# Nanobody changes against a halobacterial output domain protein

The target was the halobacterial output domain-containing protein from Salinadaptatus halalkaliphilus.

Target sequence: MSDPTESQSHTTTRPISERVIRAVASHEGRDPLDLEPPLYDAINPESLDALFKQDTVDGRLTFEWQGYRIDVTADGSVDLTKR

Starting nanobody, numbered sequentially along the chain: DVQLVESGGGLVQAGGSLRLSCAASGFTDDNSVMYWGRQAPGKGREWVSGIILKNNIIAYASSVKGRFTISRDNAKNTLYLQMNNLKPEDTALYYCVKLPVDRLDSGNSYGVTEYWGQGTQVTVSS

Here is the predicted structure of the unmutated complex.
């Protein structure tokens, strides 16, 4: 059960790499731990999280994983397009 | 041991182009993030463009997207920033930064070791 207030708070502190994993898992209807290949094979999760550190107000990147084109912005938004 | 040296700045008319270089020495692997930042007189630092070296994945600030292109020469250990259609508001000291990234140090504290160049001045006249 999700609460808009809790989601907003959780969203502002959750690492971008974790948001990507959760977005794909949700779209696939799968457990995040069962995604293969793992995110690390497509993009280093720690590098992704470091690229948009707290001082980055604006920024956008795109990569592919799990058959999706994944668009990420510095505010933590994740957009998936099925390939 | 890690040293970053920027070059390629200068005075240019609005609409012009410059290519900045960031020569890196002392680097031992590609598990790092590098980025270009800039600081205009009397303003705070602004993130401009970055690259995840291992995956060659690139990001841009919206203010420069479509005008600036980041690239890397793997053989020369050099990061580039091609700046086109320059505007007076692009006037700034441009610097490159390297962030060694390690799973043990994944973004939990501000103050992760960062290696900085001295910067190269870009001045765009109207």
């Amino acid at each position: 059960m999700s609460d808009p207030t809790e989601s907003q708070s959780h969203t502002t502190t959750r690492p971008i790499s974790e948001r990507v994993i959760r977005a794909v898992a949700s779209h696939e209807g799968r457990d995040p731990l069962d995604l293969e290949p793992p995110l690390y094979d497509a993009i280093n999760p720690e590098s992704l999280d470091a690229l948009f550190k707290q001082d980055t107000v604006d920024g956008r990147l795109t990569f592919e994983w799990q058959g999706y084109r994944i668009d990420v912005t510095a505010d933590g938004s994740v957009d998936l397009t099925k390939r | 041991d890690v040293q970053l040296v920027e070059s390629g700045g200068g005075l240019v008319q609005a609409g012009g182009s410059l290519r900045l270089s960031c020569a890196a020495s002392g680097f031992t692997d590609d598990n790092s993030v590098m980025y270009w930042g800039r600081q205009a007189p009397g303003k705070g630092r602004e993130w401009v463009s970055g690259i995840i070296l291992k995956n060659n994945i690139i990001a841009y600030a919206s203010s420069v997207k479509g005008r600036f292109t980041i690239s890397r020469d793997n053989a020369k250990n050099t990061l580039y920033l091609q700046m086109n259609n320059l505007k007076p508001e692009d006037t700034a000291l441009y610097y490159c930064v390297k962030l060694p990234v390690d799973r043990l140090d994944s973004g939990n504290s501000y103050g992760v070791t960062e290696y900085w160049g001295q910067g190269t001045q870009v001045t765009v006249s109207s």

Every structure and outcome here was computed, and none was measured.

## Trial 1: position 57

The nanobody received valine in place of Ile57, a CDR2 residue resting against the target's Ile43, Leu61 and Phe63. It ranked about level with the starting design, which remained the template. Valine kept all three contacts, so this hydrophobic patch apparently tolerated a slightly shorter side chain.

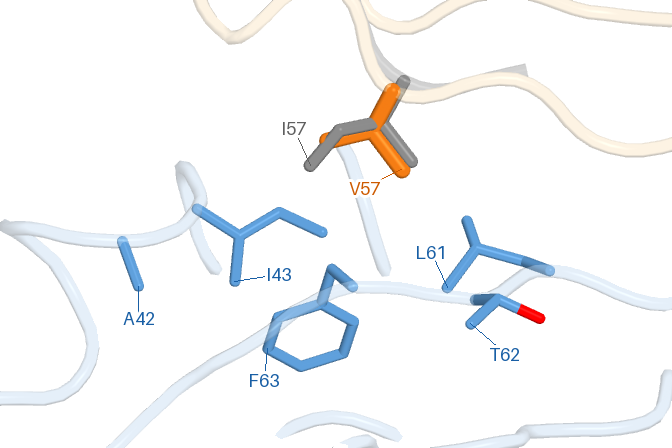
Valine in place of Ile57 near target Ile43, Leu61 and Phe63, with the old side chain gray, the new one orange and the target blue. The close-ups each come from a single predicted structure, whose polar contacts are dashed; some don't hold up in repeat predictions, and the text doesn't count them.

## Trial 2: positions 101 and 112

CDR3 took isoleucine in place of Val101, which lay against target Glu46 and Ser47, and leucine in place of Val112, which grazed target Lys53. The pair was predicted to strengthen binding and entered the template. Ile101 retained only Glu46, and Leu112 had no lasting contact. That did not explain the gain, and neither change could be credited alone.

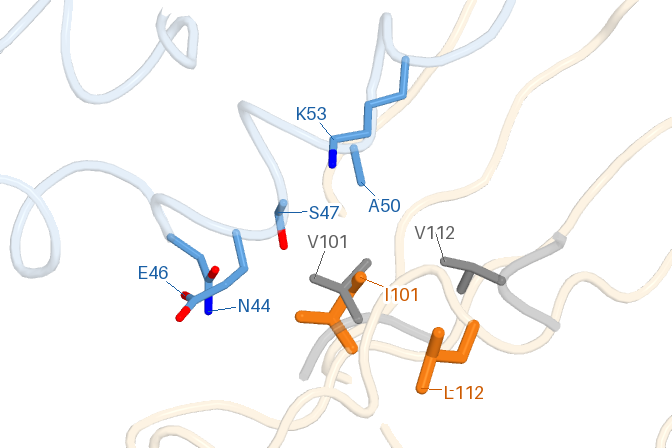
Isoleucine in place of Val101 and leucine in place of Val112, with target Glu46, Ser47 and Lys53.

## Trial 3: position 99

Valine went in place of Leu99, a CDR3 residue with no stable hold on the target. Predicted binding hardly moved, and the template stood. Valine made no stable contact either, which probably explained the indifference.

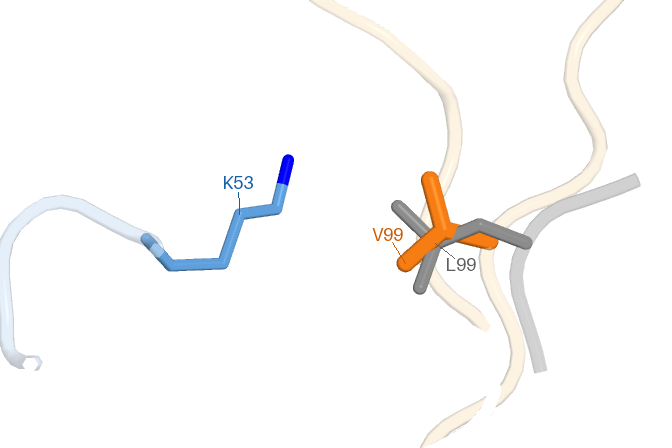
Valine in place of Leu99, with target Lys53.

## Trial 4: positions 52 and 101

This trial combined serine in place of CDR2's Ile52, which contacted target Ile43, Ser47 and Leu48, with leucine in place of Ile101, which contacted target Glu46. By the model, the variant was far less likely to bind, and it was dropped. It could not be placed reliably on the target. A small polar serine may have left hydrophobic surface uncovered, though the changes were not separated.

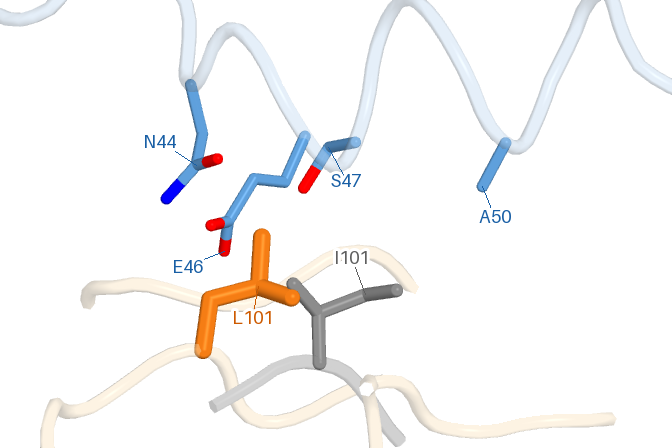
Leucine in place of Ile101, with target Glu46 and Ser47.

## Trial 5: position 33

CDR1 received proline in place of Val33, which sat against the target's helical Ser47 and Leu51. The change was computed to be strongly unfavorable and was not kept. Proline preserved both contacts. The nanobody's Asn31 gained a backbone hydrogen bond to target Ser47, while its Ser63 lost one to target Asp58. Proline's rigid ring and missing amide hydrogen may have disturbed the backbone.

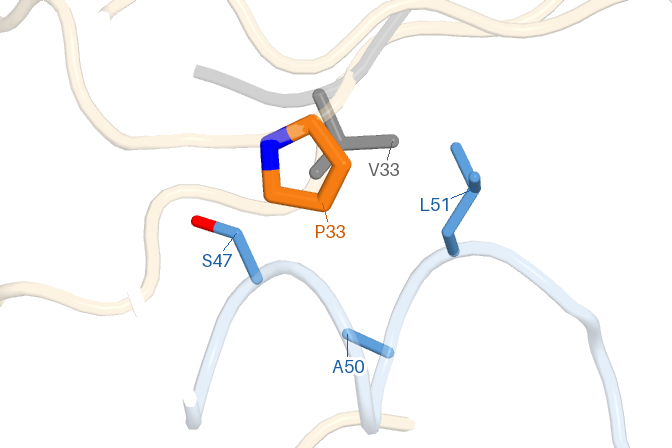
Proline in place of Val33, with target Ser47 and Leu51.

## Trial 6: position 59

Arginine was tried in place of Ala59, a CDR2 residue nestled against target Phe52 and Leu61. It ranked far lower, leaving the template unchanged. No dependable binding arrangement emerged, plausibly because a long, charged side chain suited neither the space nor its nonpolar lining.

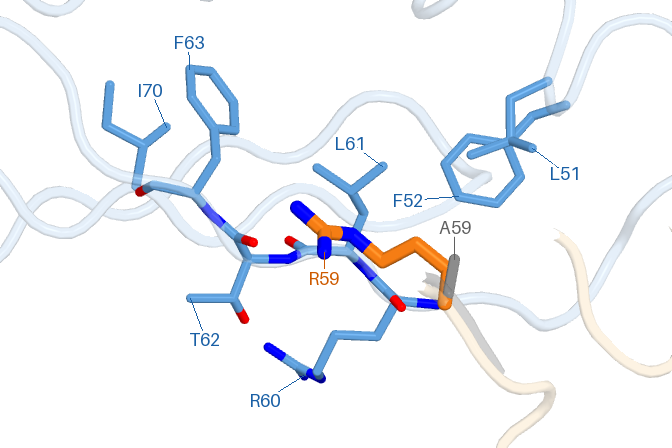
Arginine in place of Ala59, laid onto the earlier pose, near target Phe52, Arg60 and Leu61.

## Trial 7: position 59

Next came tryptophan in place of Ala59, at the same contact with target Phe52 and Leu61. This was predicted to weaken binding sharply and was discarded. The complex was again uncertain. Since hydrophobic and charged replacements both fared badly, size was the likely shared problem.

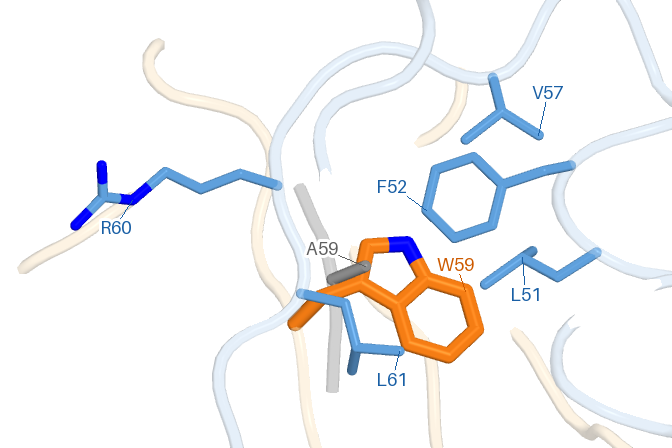
Tryptophan in place of Ala59, with target Leu51, Phe52 and Leu61.

## Trial 8: position 32

The change was glycine in place of Ser32, a CDR1 residue without a persistent target contact. The model made this variant more likely to bind, and it became the template. Gly32 only brushed target Ser47, so the benefit may instead have come from backbone freedom next to the nanobody's Val33.

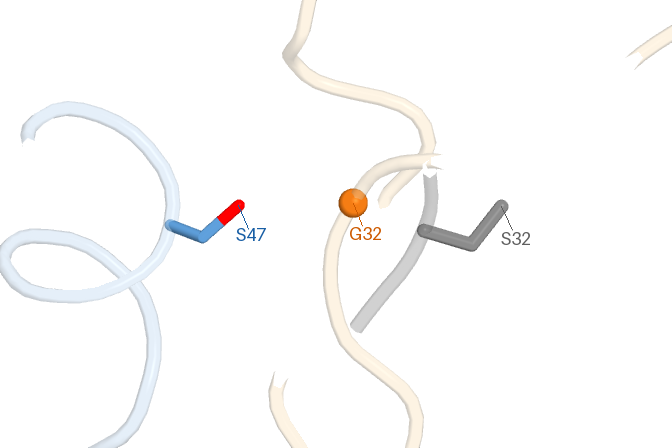
Glycine in place of Ser32, with target Ser47.

## Trial 9: positions 52 and 57

CDR2 took phenylalanine in place of Ile52, which touched target Ile43, Ser47, Leu48 and Leu51, and valine in place of Ile57, which touched target Ile43 and Leu61. Together they were predicted to diminish binding greatly, so the template held. No trustworthy complex resulted. Valine had been tolerated in trial 1, making crowding by the aromatic ring the likelier cause.

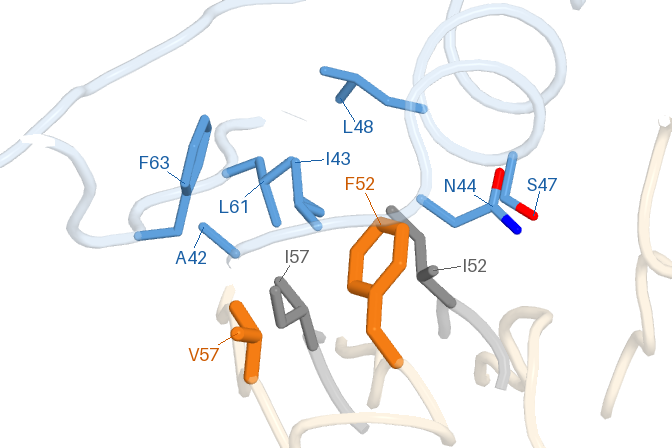
Phenylalanine in place of Ile52 and valine in place of Ile57, with target Ile43, Leu48 and Leu61.

## Trial 10: position 33

Proline in place of Val33, still lying against target Ser47 and Leu51, was tried on the template containing Gly32. It ranked lower and was set aside, although the drop was smaller than in trial 5. Both contacts survived again, hinting that the cost lay in the backbone.

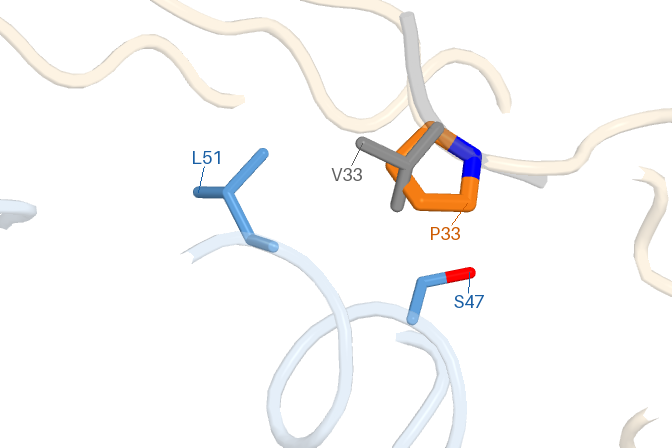
Proline in place of Val33, beside target Ser47 and Leu51.

## Trial 11: positions 33 and 109

Phenylalanine in place of Val33, the partner of target Ser47 and Leu51, came with valine in place of CDR3's Ser109, which had no regular partner. The combination was computed to be highly unfavorable and was rejected. Its placement on the target was unreliable. The ring may have been too bulky against the helix, but its effect was not isolated.

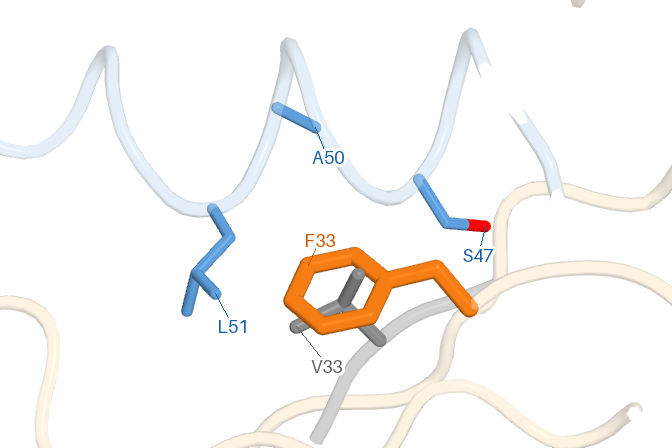
Phenylalanine in place of Val33, with target Ser47, Ala50 and Leu51.

## Trial 12: position 103

Tyrosine went in place of Arg103, a CDR3 residue in faint contact with target Glu46. The ranking was essentially unchanged, and the template kept arginine. Tyrosine made no lasting contact, suggesting that the positive charge near Glu46 had contributed little.

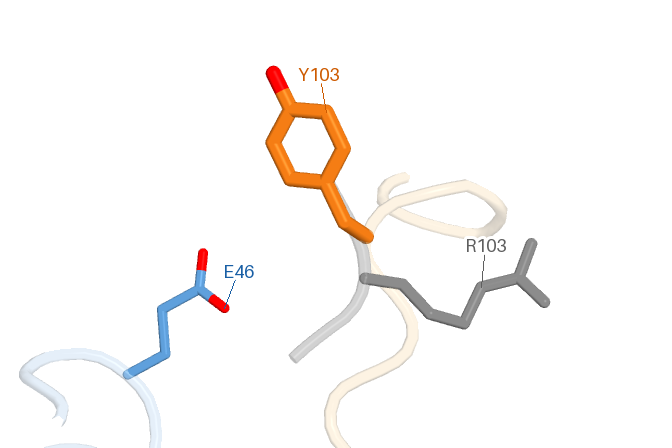
Tyrosine in place of Arg103, with target Glu46.

## Trial 13: position 50

CDR2 received leucine in place of Gly50, which just reached target Leu51. Binding was predicted to weaken severely, and the change was abandoned. The model found no convincing fit. Leucine would suit a hydrophobic neighbor chemically, but there was probably no room for it.

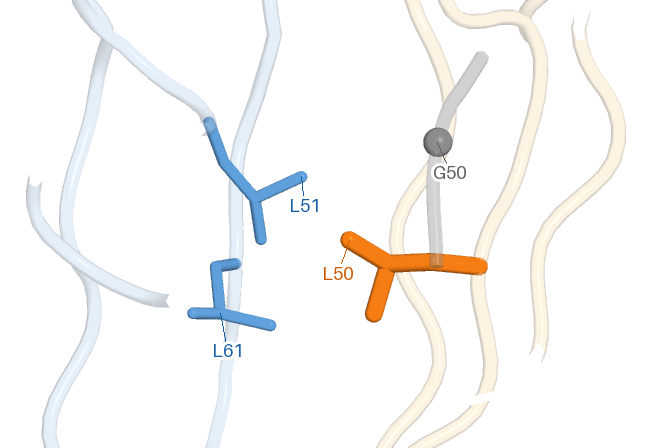
Leucine in place of Gly50, with target Leu51 and Leu61.

## Trial 14: position 35

Glutamate was put in place of Tyr35, a CDR1 residue leaning on target Lys53. The result was less likely to bind, by the model, so tyrosine stayed. Glutamate merely skimmed target Ala50, Leu51 and Lys53, and the nanobody's Ile52 lost its contact with Leu51. An opposite charge near the lysine apparently could not replace the ring's packing.

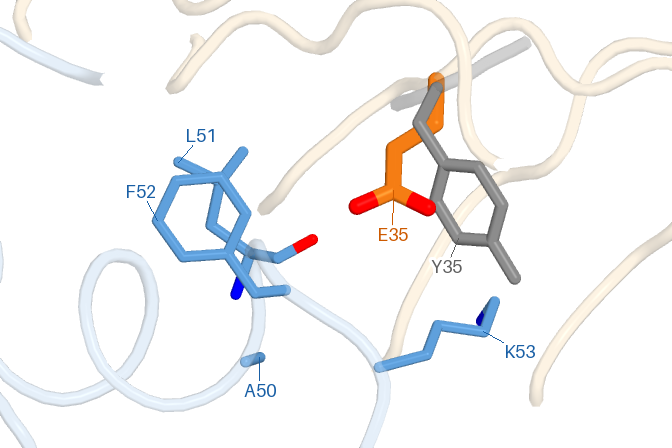
Glutamate in place of Tyr35, with target Ala50, Leu51 and Lys53.

## Trial 15: positions 101 and 110

CDR3 took phenylalanine in place of Ile101, which rested on target Glu46, and phenylalanine in place of Tyr110, which had no consistent contact. The pair was computed to be roughly neutral and was not adopted. Phe101 reached both Glu46 and Ser47 on the target, while Phe110 remained unengaged. Position 101 seemed to have room for a ring.

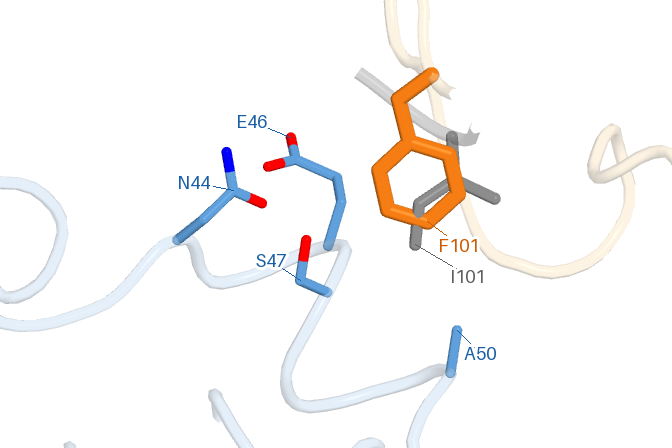
Phenylalanine in place of Ile101, with target Glu46 and Ser47.

## Trial 16: position 58

Proline went in place of Ile58, a CDR2 residue lightly touching the target strand at Arg60 and Leu61. It was predicted to boost binding and joined the template. Proline only grazed target Leu61 and Thr62, but the nanobody's Ile52 gained packing against target Leu61, and its Lys54 against target Asn44. A stiffer backbone may have positioned CDR2 better.

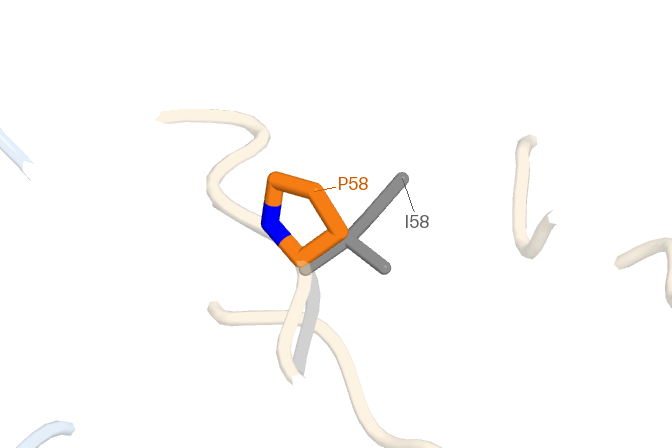
Proline in place of Ile58, with no target residue close enough to be drawn.

## Trial 17: position 106

The change was tyrosine in place of Ser106, a CDR3 residue that did not steadily engage the target. It ranked much the same, and the template was retained. Tyrosine found no stable partner, so the added bulk presumably stayed outside the interface.

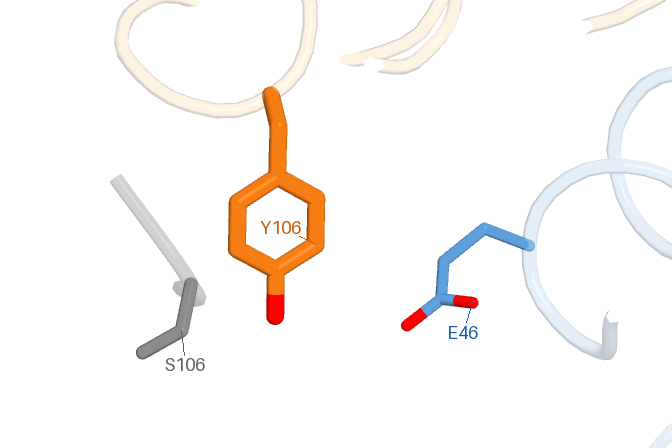
Tyrosine in place of Ser106, with the old binder laid onto the new pose and target Glu46 shown.

## Trial 18: position 50

Arginine was tried in place of Gly50, in marginal contact with target Leu51. The model rated the variant far less likely to bind, and glycine remained. No reliable complex was found. As with leucine, lack of space was the probable cause, perhaps compounded by burying a charge.

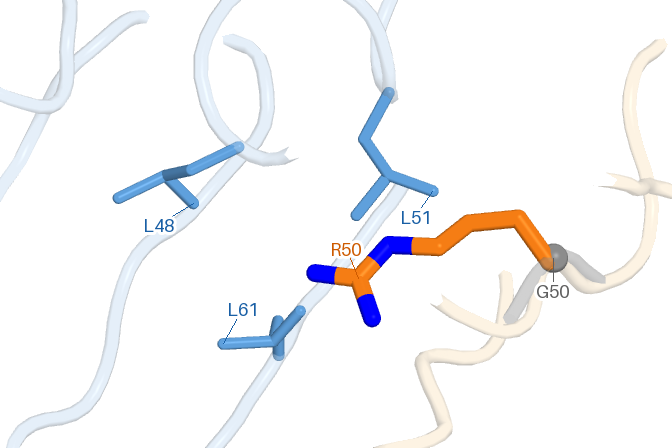
Arginine in place of Gly50, laid onto the earlier pose, near target Leu48, Leu51 and Leu61.

## Trial 19: positions 50 and 112

Valine in place of Gly50, next to target Leu51, was paired with phenylalanine in place of Leu112, which lacked a sustained contact. The variant ranked far lower and was not carried forward. Its position on the target was uncertain. Earlier results at position 50 pointed to valine, although phenylalanine could not be excluded.

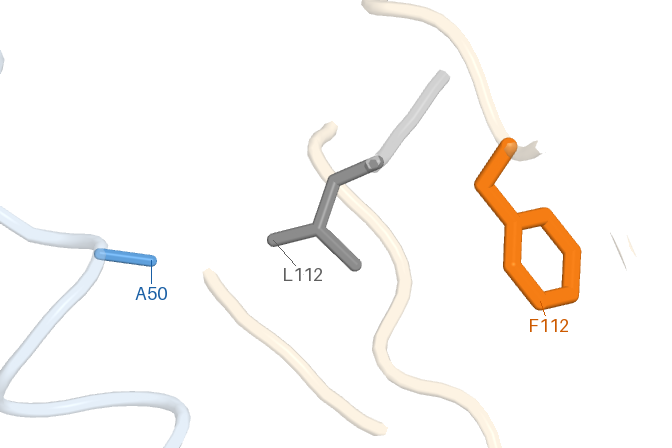
Phenylalanine in place of Leu112, laid onto the earlier pose, with target Ala50.

## The final design and what the target wants

The best design came from trial 16 and carried Gly32, Pro58, Ile101 and Leu112. It ranked far higher than the start, with a confidently predicted interface.

Final sequence: DVQLVESGGGLVQAGGSLRLSCAASGFTDDNGVMYWGRQAPGKGREWVSGIILKNNIPAYASSVKGRFTISRDNAKNTLYLQMNNLKPEDTALYYCVKLPIDRLDSGNSYGLTEYWGQGTQVTVSS

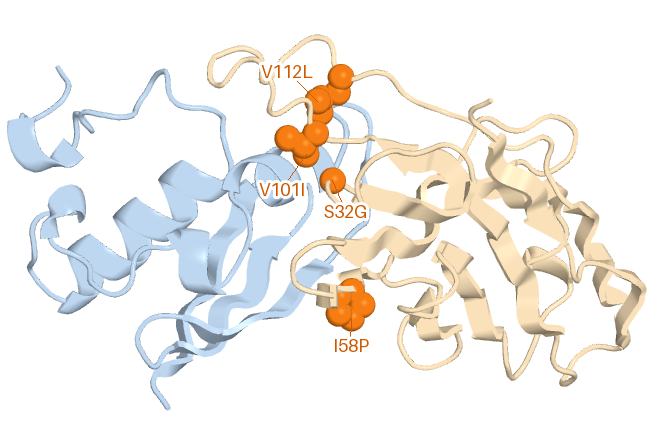
The final complex, with the target pale blue, the nanobody pale orange and side chains that differ from the start as orange spheres.

The predictions favored hydrophobic cover for the target's Ile43, Leu48, Leu51, Phe52 and Leu61. The nanobody supplied it through aliphatic Val33, Ile52 and Ile57, small Ala59 and the framework's Trp47.

Polar contacts surrounded that core in the model, though no trial changed them directly. The nanobody's Lys54 hydrogen-bonded to target Tyr40, Asn55 to the backbone of target Asn44, and Ser62 to target Asp58. Its Tyr60 paired backbones with target Arg60, and its Glu114 formed a salt bridge with target Lys53.

The predictions also favored glycine at nanobody positions 32 and 50, proline at 58, and tyrosine over glutamate at 35, while changes at 99, 103 and 106 mattered little. They argued against bulk at 50 or 59, proline at 33 and, less certainly, serine at 52 or an aromatic ring at 33 or 52.